Q: The target is the DNA mimic protein DMP19 C-terminal domain-containing protein from Gammaproteobacteria.

Target sequence: MKEGDLFLDRYDGQTVDDLINLQSTHRIDSIVLAFEASLDSRKEAGEKLTDAELVVLAIEAFEREVNNGGFSQFFYNSSVEYAPIIVNSLKSIGCDKLAELAQKSIDIVAVDVSNTEEVEDRMDPDDEVLEDVLGELDDIFYDIEEIPAYALFDFIKSNRKNIRLGDESIQFA

Starting minibinder sequence: MSLFEKFGYSKPESVDDAIDQIVERNGLDDKELDRALRYAEKRVDVDDPDELADILLFHERLRRLSGR

This is the structural model for those sequences.
């Protein structure tokens, strides 16, 4: 079924099924942002998220940062908190080529990505070699046909019983 | 209402016009435009000015979410 043409720009306390049903009128890449917005708000409020809910957050942060500023931006920004789970998250949604690429980026960074301080020390914008090597992965990223948002939407449908959205309305775009 | 119209852009007359409006209004450099076009190519018919305009604007909105 082809997605709709509208862009969803806010989360309004919809249920998981309400958001899934917006596919008939809205673009999928905007619908998954509503899932992210609600789940991120729950996480910021101190709630414990399920593994499936963390996959949503990791995937959306990864796709956004790599599209916008490349792998180096993913490791520079708060998205780095998802680095320990991003490879497995990409695999779990079926993005095996992107999972391999993300693993290469972690290997290049070459520190324990669960240690935020070590990553911060490693990521130096004046390290031209690091920036160039990570930049080569960015070109590969754009050539890979996998689109994480679309694979994530299928994952959400398959895991809906493990995903709970919050009551708070959130303007995200 | 298209995303372009919602945010006050003019209906694009051509592919080049859609690109020009996004670049001028948002101050995109060549690298930022290249990323936006790479994003668009995977998602819409980039030869359709209306589809291109909306997806480029959506990408611009996503770009502003980075760093959260």
């Amino acid at each position: 079924m082809k997605e709709g043409d509208l862009f969803l720009d806010r989360y309004d306390g919809q249920t998981v099924d309400d958001l899934i049903n917006l596919q008939s009128t809205h673009r999928i890449d905007s619908i998954v942002l509503a899932f992210e917005a609600s789940l991120d708000s729950r996480k910021e409020a101190g709630e414990k998220l399920t593994d499936a809910e963390l996959v949503v957050l990791a995937i959306e942060a990864f796709e956004r940062e790599v599209n916008n500023g490349g792998f180096s931006q993913f490791f520079y920004n708060s998205s780095v908190e998802y680095a320990p789970i991003i490879v497995n998250s990409l695999k779990s949604i079926g993005c095996d080529k992107l999972a391999e690429l993300a693993q290469k980026s972690i290997d290049i960074v070459a520190v324990d990505v669960s240690n935020t301080e070590e990553v911060e020390d490693r990521m130096d914008p004046d390290d031209e070699v690091l920036e160039d090597v990570l930049g080569e992965l960015d070109d590969i990223f754009y050539d890979i046909e996998e689109i994480p948002a679309y694979a994530l939407f299928d994952f959400i449908k398959s895991n809906r019983k493990n995903i709970r959205l919050g009551d708070e309305s959130i303007q995200f775009a | 209402m298209s995303l372009f119209e919602k945010f006050g852009y003019s209906k694009p007359e051509s592919v080049d016009d859609a690109i020009d409006q996004i670049v001028e209004r948002n101050g995109l450099d060549d690298k930022e435009l290249d990323r936006a076009l790479r994003y668009a190519e995977k998602r819409v018919d980039v030869d359709d000015p209306d589809e291109l305009a909306d997806i480029l604007l959506f990408h611009e909105r996503l770009r502003r979410l980075s760093g959260r």

A: All structures and outcomes here are computed predictions, unverified by measurement.

Q: Does the binder bind the target better with K42R/D54R?

A: No, it is predicted to bind worse, so the starting design stays. In binder helix 3, R42 keeps the lysine's hydrogen bonds to the backbone of target I144 and E146. In helix 4, R54 pairs with target D5 but leaves target F7, as does binder I55. Lost packing on F7 may be the cost, though neither swap is tested alone.

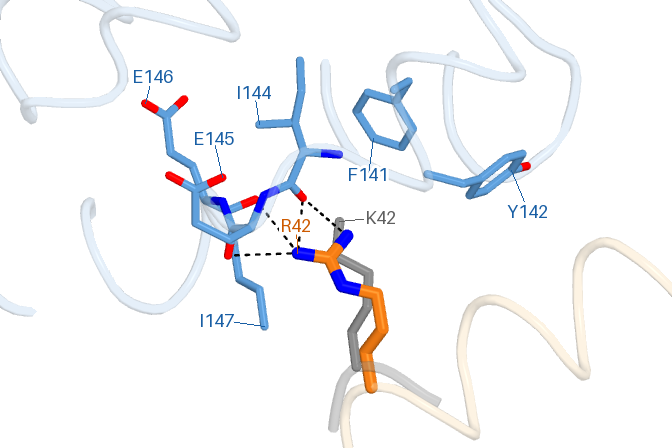
K42R near target I144, E146 and I147, with the old side chain gray, the new one orange and target residues blue. Dashes in these pictures mark polar contacts in a single prediction; only those that persist from model to model count as bonds in the text.

Q: Would K42Q/R43F be worth keeping for binding?

A: No, predicted binding declines sharply. Binder Q42 loses those backbone hydrogen bonds and only grazes the target. Binder F43 rests against target D29, I147 and Y150 but cannot form the arginine's salt bridges to D29 and E63. This acidic patch seems to favor positive charge.

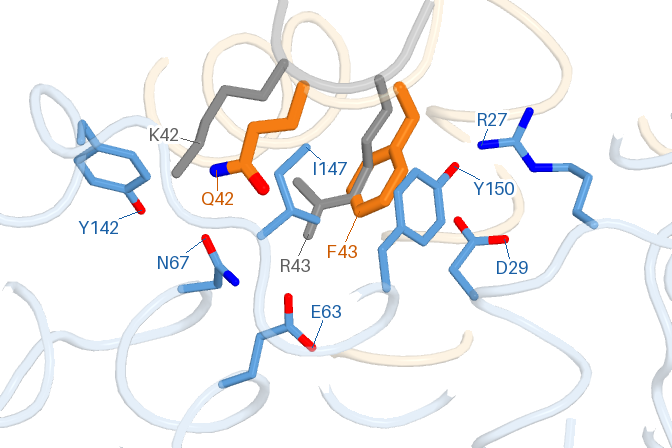
K42Q/R43F with target D29, E63, I147 and Y150.

Q: What is the expected binding outcome of L3F?

A: Probably improved binding, and this becomes the best design so far. Leucine and phenylalanine both meet target F7 from binder helix 1, but an aromatic ring may fit better against another ring. The gain comes even though binder R35 loses contact with target N68, and binder Y39 its hydrogen bond to target D29.

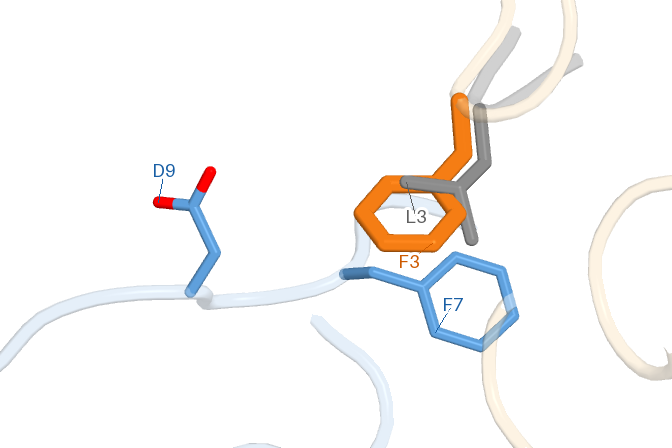
L3F beside target F7 and D9.

Q: How does L57A/R61L alter the way the binder recognises the target?

A: Predicted recognition improves, so both helix 4 swaps are carried forward with L3F. Binder position 57 makes no lasting target contact before or after. Binder R61 hydrogen-bonds to the backbone of target A173, whereas L61 lies against both F172 and A173, plausibly a better match for their nonpolar side chains. Binder R35 and Y39 also regain the contacts just lost. Neither swap can be credited alone.

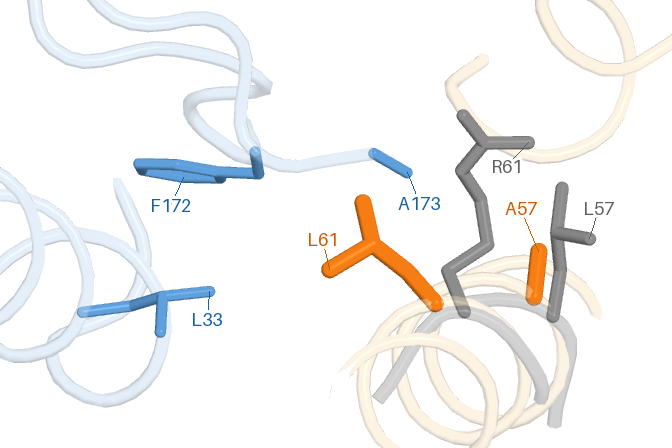
L57A/R61L with target L33, F172 and A173.

Q: Does the F3W/R35V variant bind more tightly or more loosely than the best design so far?

A: Neither; it is predicted to bind about as well, and is not adopted. Binder W3 reaches beyond target F7 to L8, D9 and A173. In helix 3, binder V35 touches target N67 and Y142 but gives up the arginine's salt bridge to D138 and hydrogen bond to Y142. A gain may offset a loss, or both swaps may matter little.

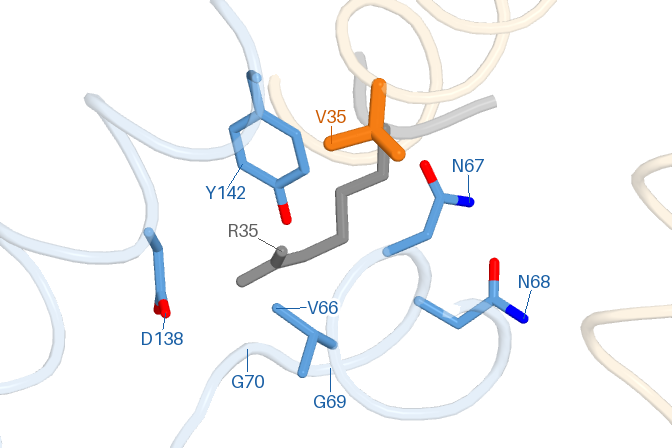
R35V with target N67, N68, D138 and Y142.

Q: Does the binder bind better with R35E/K42E?

A: No, the prediction is far worse. Binder R35 normally pairs with target D138, and binder K42 donates a hydrogen bond to the backbone of target I144. The variant has no reliable placement, so its contacts are unknown, but glutamates would plausibly be repelled by this acidic surface.

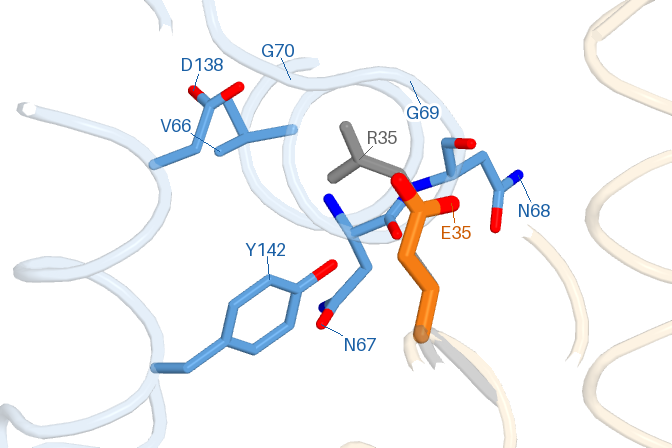
R35E laid onto the earlier design's pose, near target D138 and Y142.

Q: If G67R were adopted, would it be worth keeping?

A: Not especially; predicted binding barely changes, and glycine stays. In the binder's terminal loop, G67 makes a backbone hydrogen bond to target E65. R67 instead forms a salt bridge with target D40 and backbone hydrogen bonds to N77 and S78, while binder Y39 loses its bond to target D29. New contacts need not bring a net gain.

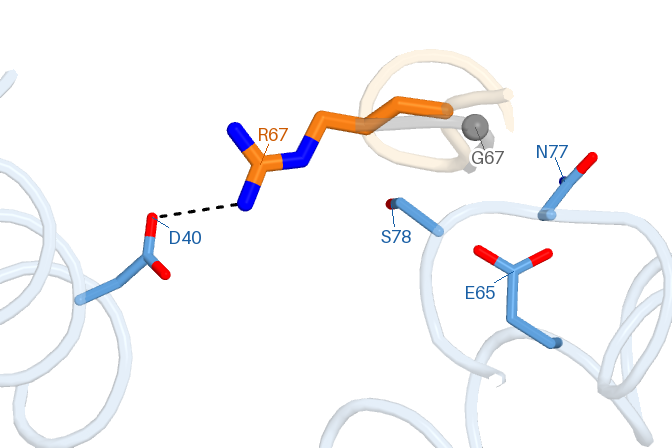
G67R with target D40, E65, N77 and S78.

Q: What is the expected outcome of R38D/S66L?

A: Probably greatly diminished binding. The swaps remove binder R38's salt bridge to target D143 and binder S66's hydrogen bond to target N68, and no dependable arrangement emerges. Aspartate in helix 3 may repel D143, while leucine in the loop lacks serine's hydroxyl. Either could contribute.

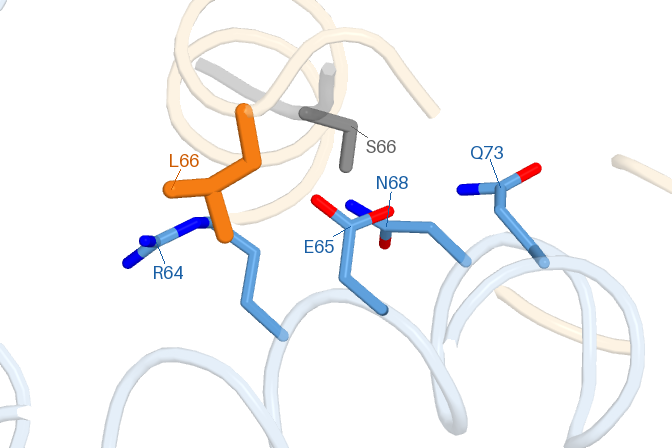
S66L laid onto the earlier design's pose, near target R64, E65 and N68.

Q: How does I55V/S66Y affect recognition of the target?

A: Recognition is predicted to worsen. In helix 4, binder V55 still touches target F7, though with a smaller side chain. Binder Y66 leans on target R64 in place of serine's hydrogen bond to N68, and binder R35 loses its packing against target Y142. Position 66 may suit a small polar residue, but the valine could share the blame.

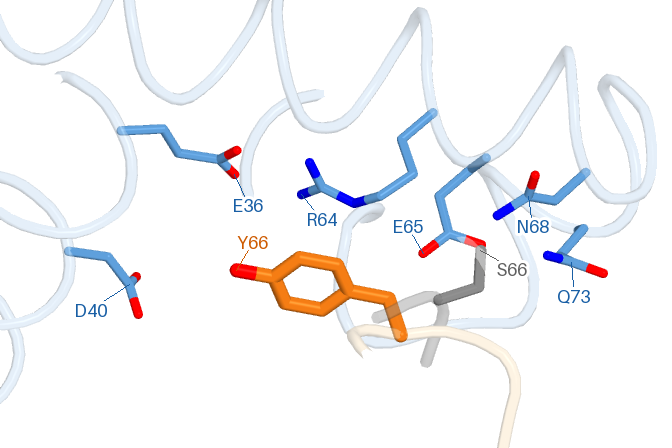
S66Y with target R64, E65, N68 and Q73.

Q: Does K42L/S66E bind more tightly or more loosely than the best design so far?

A: Much more loosely, the prediction says. Leucine cannot supply binder K42's hydrogen bond to the backbone of target I144. Replacing binder S66, the partner of target N68, with glutamate could also put a like charge near target E65. These are inferences from the old contacts, since the variant's position is uncertain.

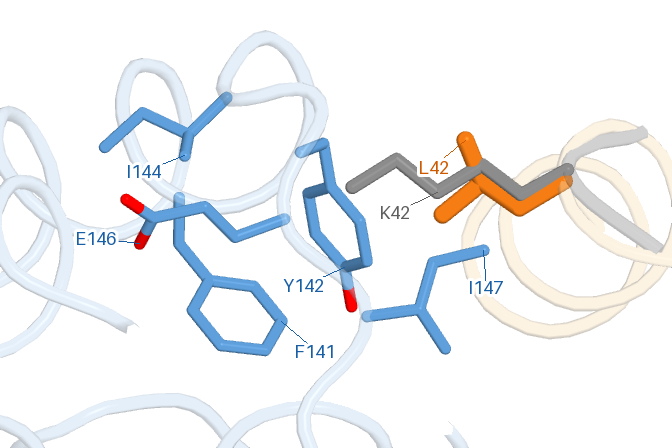
K42L laid onto the earlier design's pose, near target I144, E146 and I147.

Q: Is binding better with R35E/R43F?

A: No, it is predicted to be far worse. Binder R35 pairs with target D138, and binder R43 with target D29 and E63; neither replacement can make those salt bridges. No trustworthy complex results, but losing positive charge along helix 3 is a likely cause.

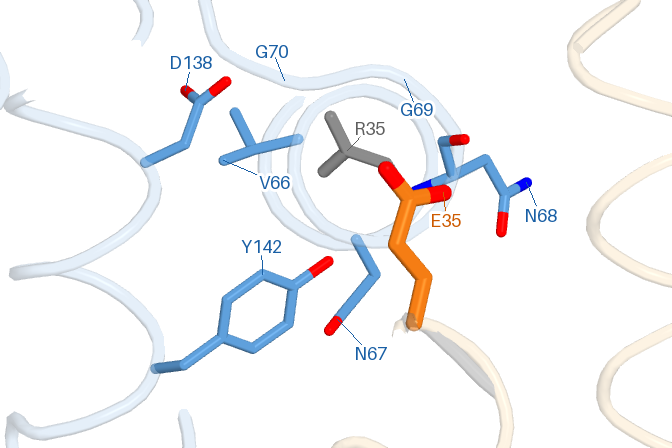
R35E laid onto the earlier design's pose, with target N68, G69, D138 and Y142.

Q: Would R38E/R68Y be worth adopting?

A: No, predicted binding falls steeply. Binder R38 lies against target Y142 and pairs with D143, while binder R68 bonds to target S78 through its own backbone, as tyrosine could in principle. The new contacts cannot be assigned, but the charge reversal at 38 is the likelier culprit, consistent with the trial containing R38D.

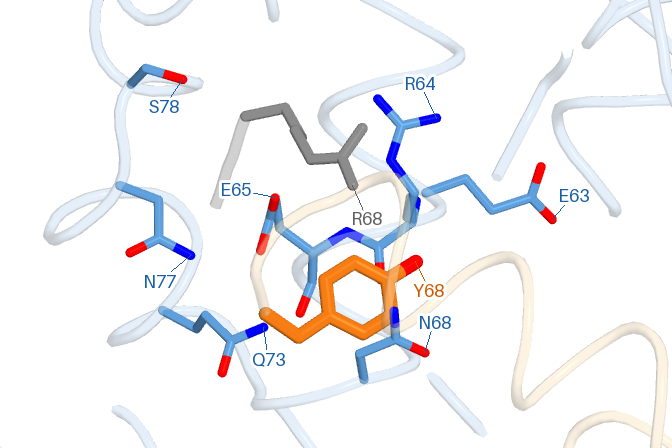
R68Y laid onto the earlier design's pose, near target E65, N77 and S78.

Q: What binding outcome is expected from D54Y/I55V?

A: Probably much weaker binding. Binder Y54 keeps contact with target F7, reaches R27 and hydrogen-bonds to D29. However, binder V55 no longer holds against F7, binder Y39 loses its own bond to D29, and binder K42 loses its packing on target I147. The tyrosine may disturb neighboring interactions, though the contacts do not clearly explain so large a drop.

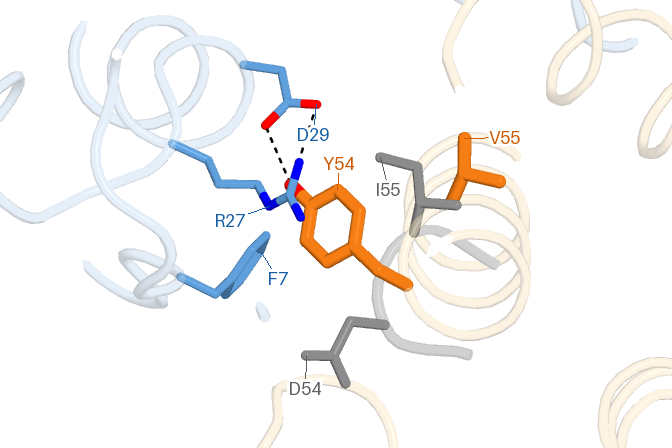
D54Y/I55V with target F7, R27 and D29.

Q: How does Y39V change recognition?

A: Modelled recognition worsens. In helix 3, binder V39 still touches target N67 but has no hydroxyl to bond with target D29. Binder R43 also loses its packing on D29, and binder L65 on target F172. This single swap suggests that tyrosine's reach, hydroxyl or both are useful.

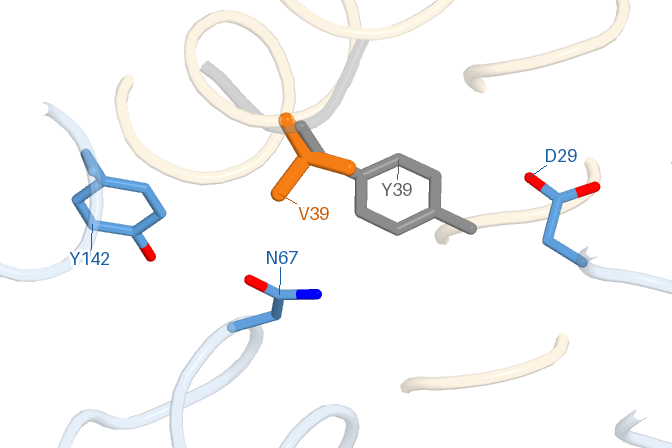
Y39V with target D29, N67 and Y142.

Q: Does R43D/G67Y make binding tighter or looser?

A: Far looser, by prediction. Aspartate puts negative charge where binder R43 pairs with target D29 and E63. Tyrosine adds bulk at binder G67, whose backbone bonds to target E65. The variant cannot be placed with confidence, but since position 67 tolerates arginine, repulsion at 43 seems the stronger explanation.

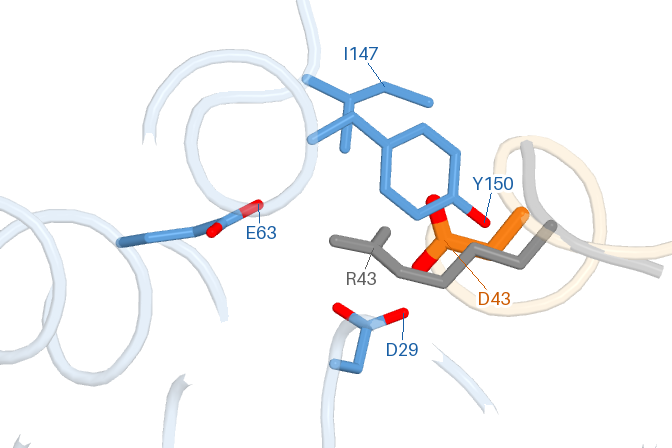
R43D laid onto the earlier design's pose, near target D29 and E63.

Q: Does the binder do better with R43V/E51N?

A: No, computed binding is far worse. Binder V43 merely brushes target R27, and the salt bridges to target D29 and E63 are gone. Binder position 51, in helix 4, has no stable target contact as either residue. The lost arginine is therefore the probable cause, even though binder R38 gains a salt bridge to target D139.

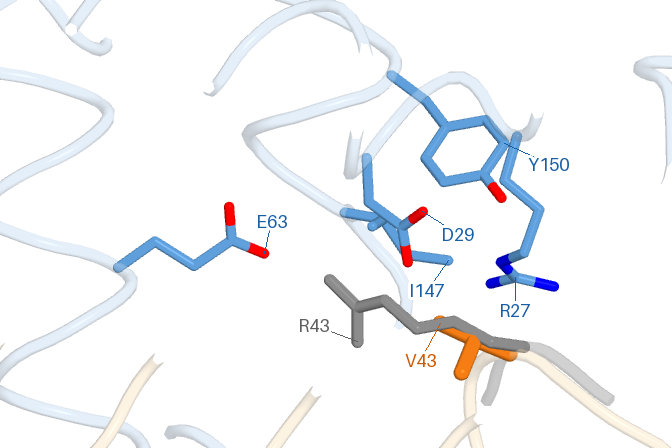
R43V with target R27, D29 and E63.

Q: Which design is best overall?

A: The one carrying L3F/L57A/R61L. It is predicted to bind far better than the start, with a confidently modelled interface.

Final sequence: MSFFEKFGYSKPESVDDAIDQIVERNGLDDKELDRALRYAEKRVDVDDPDELADILAFHELLRRLSGR

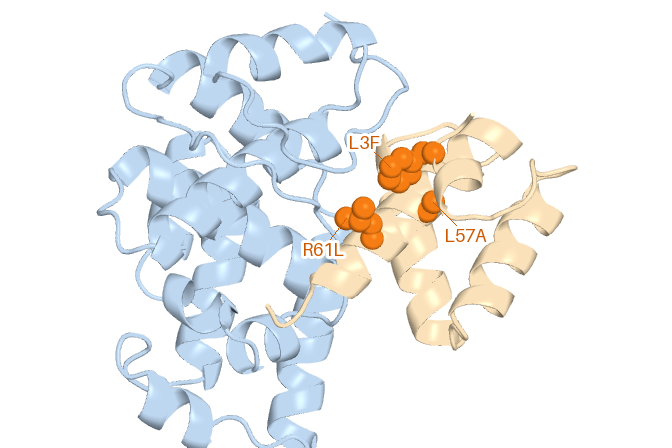
The whole final complex, with the target pale blue, the binder pale orange and side chains that differ from the start as orange spheres.

Q: What does this target want from a binder?

A: The predictions favor a positively charged face on binder helix 3: R43 for target D29 and E63, R38 for target D143, and K42 for the backbone of target I144. Binder R35 pairs with target D138, although valine is tolerated there alongside F3W. At binder position 39, tyrosine reaches target D29 and fares better than valine.

They also favor hydrophobic packing around target F7, L33 and F172. Binder F3 improves on leucine, and L61 helps in combination with A57. Binder I55, F58, L62 and L65 complete that surface, though the last three are never varied. In the binder's loop, a small polar S66 appears to suit target N68.

The predictions argue against acidic residues at binder positions 35, 38, 42 and 43, any of the tried replacements for R43, larger residues at 54 or 66, and trimming I55. Most of this evidence comes from paired swaps, so the overall pattern is firmer than the verdict on any one position.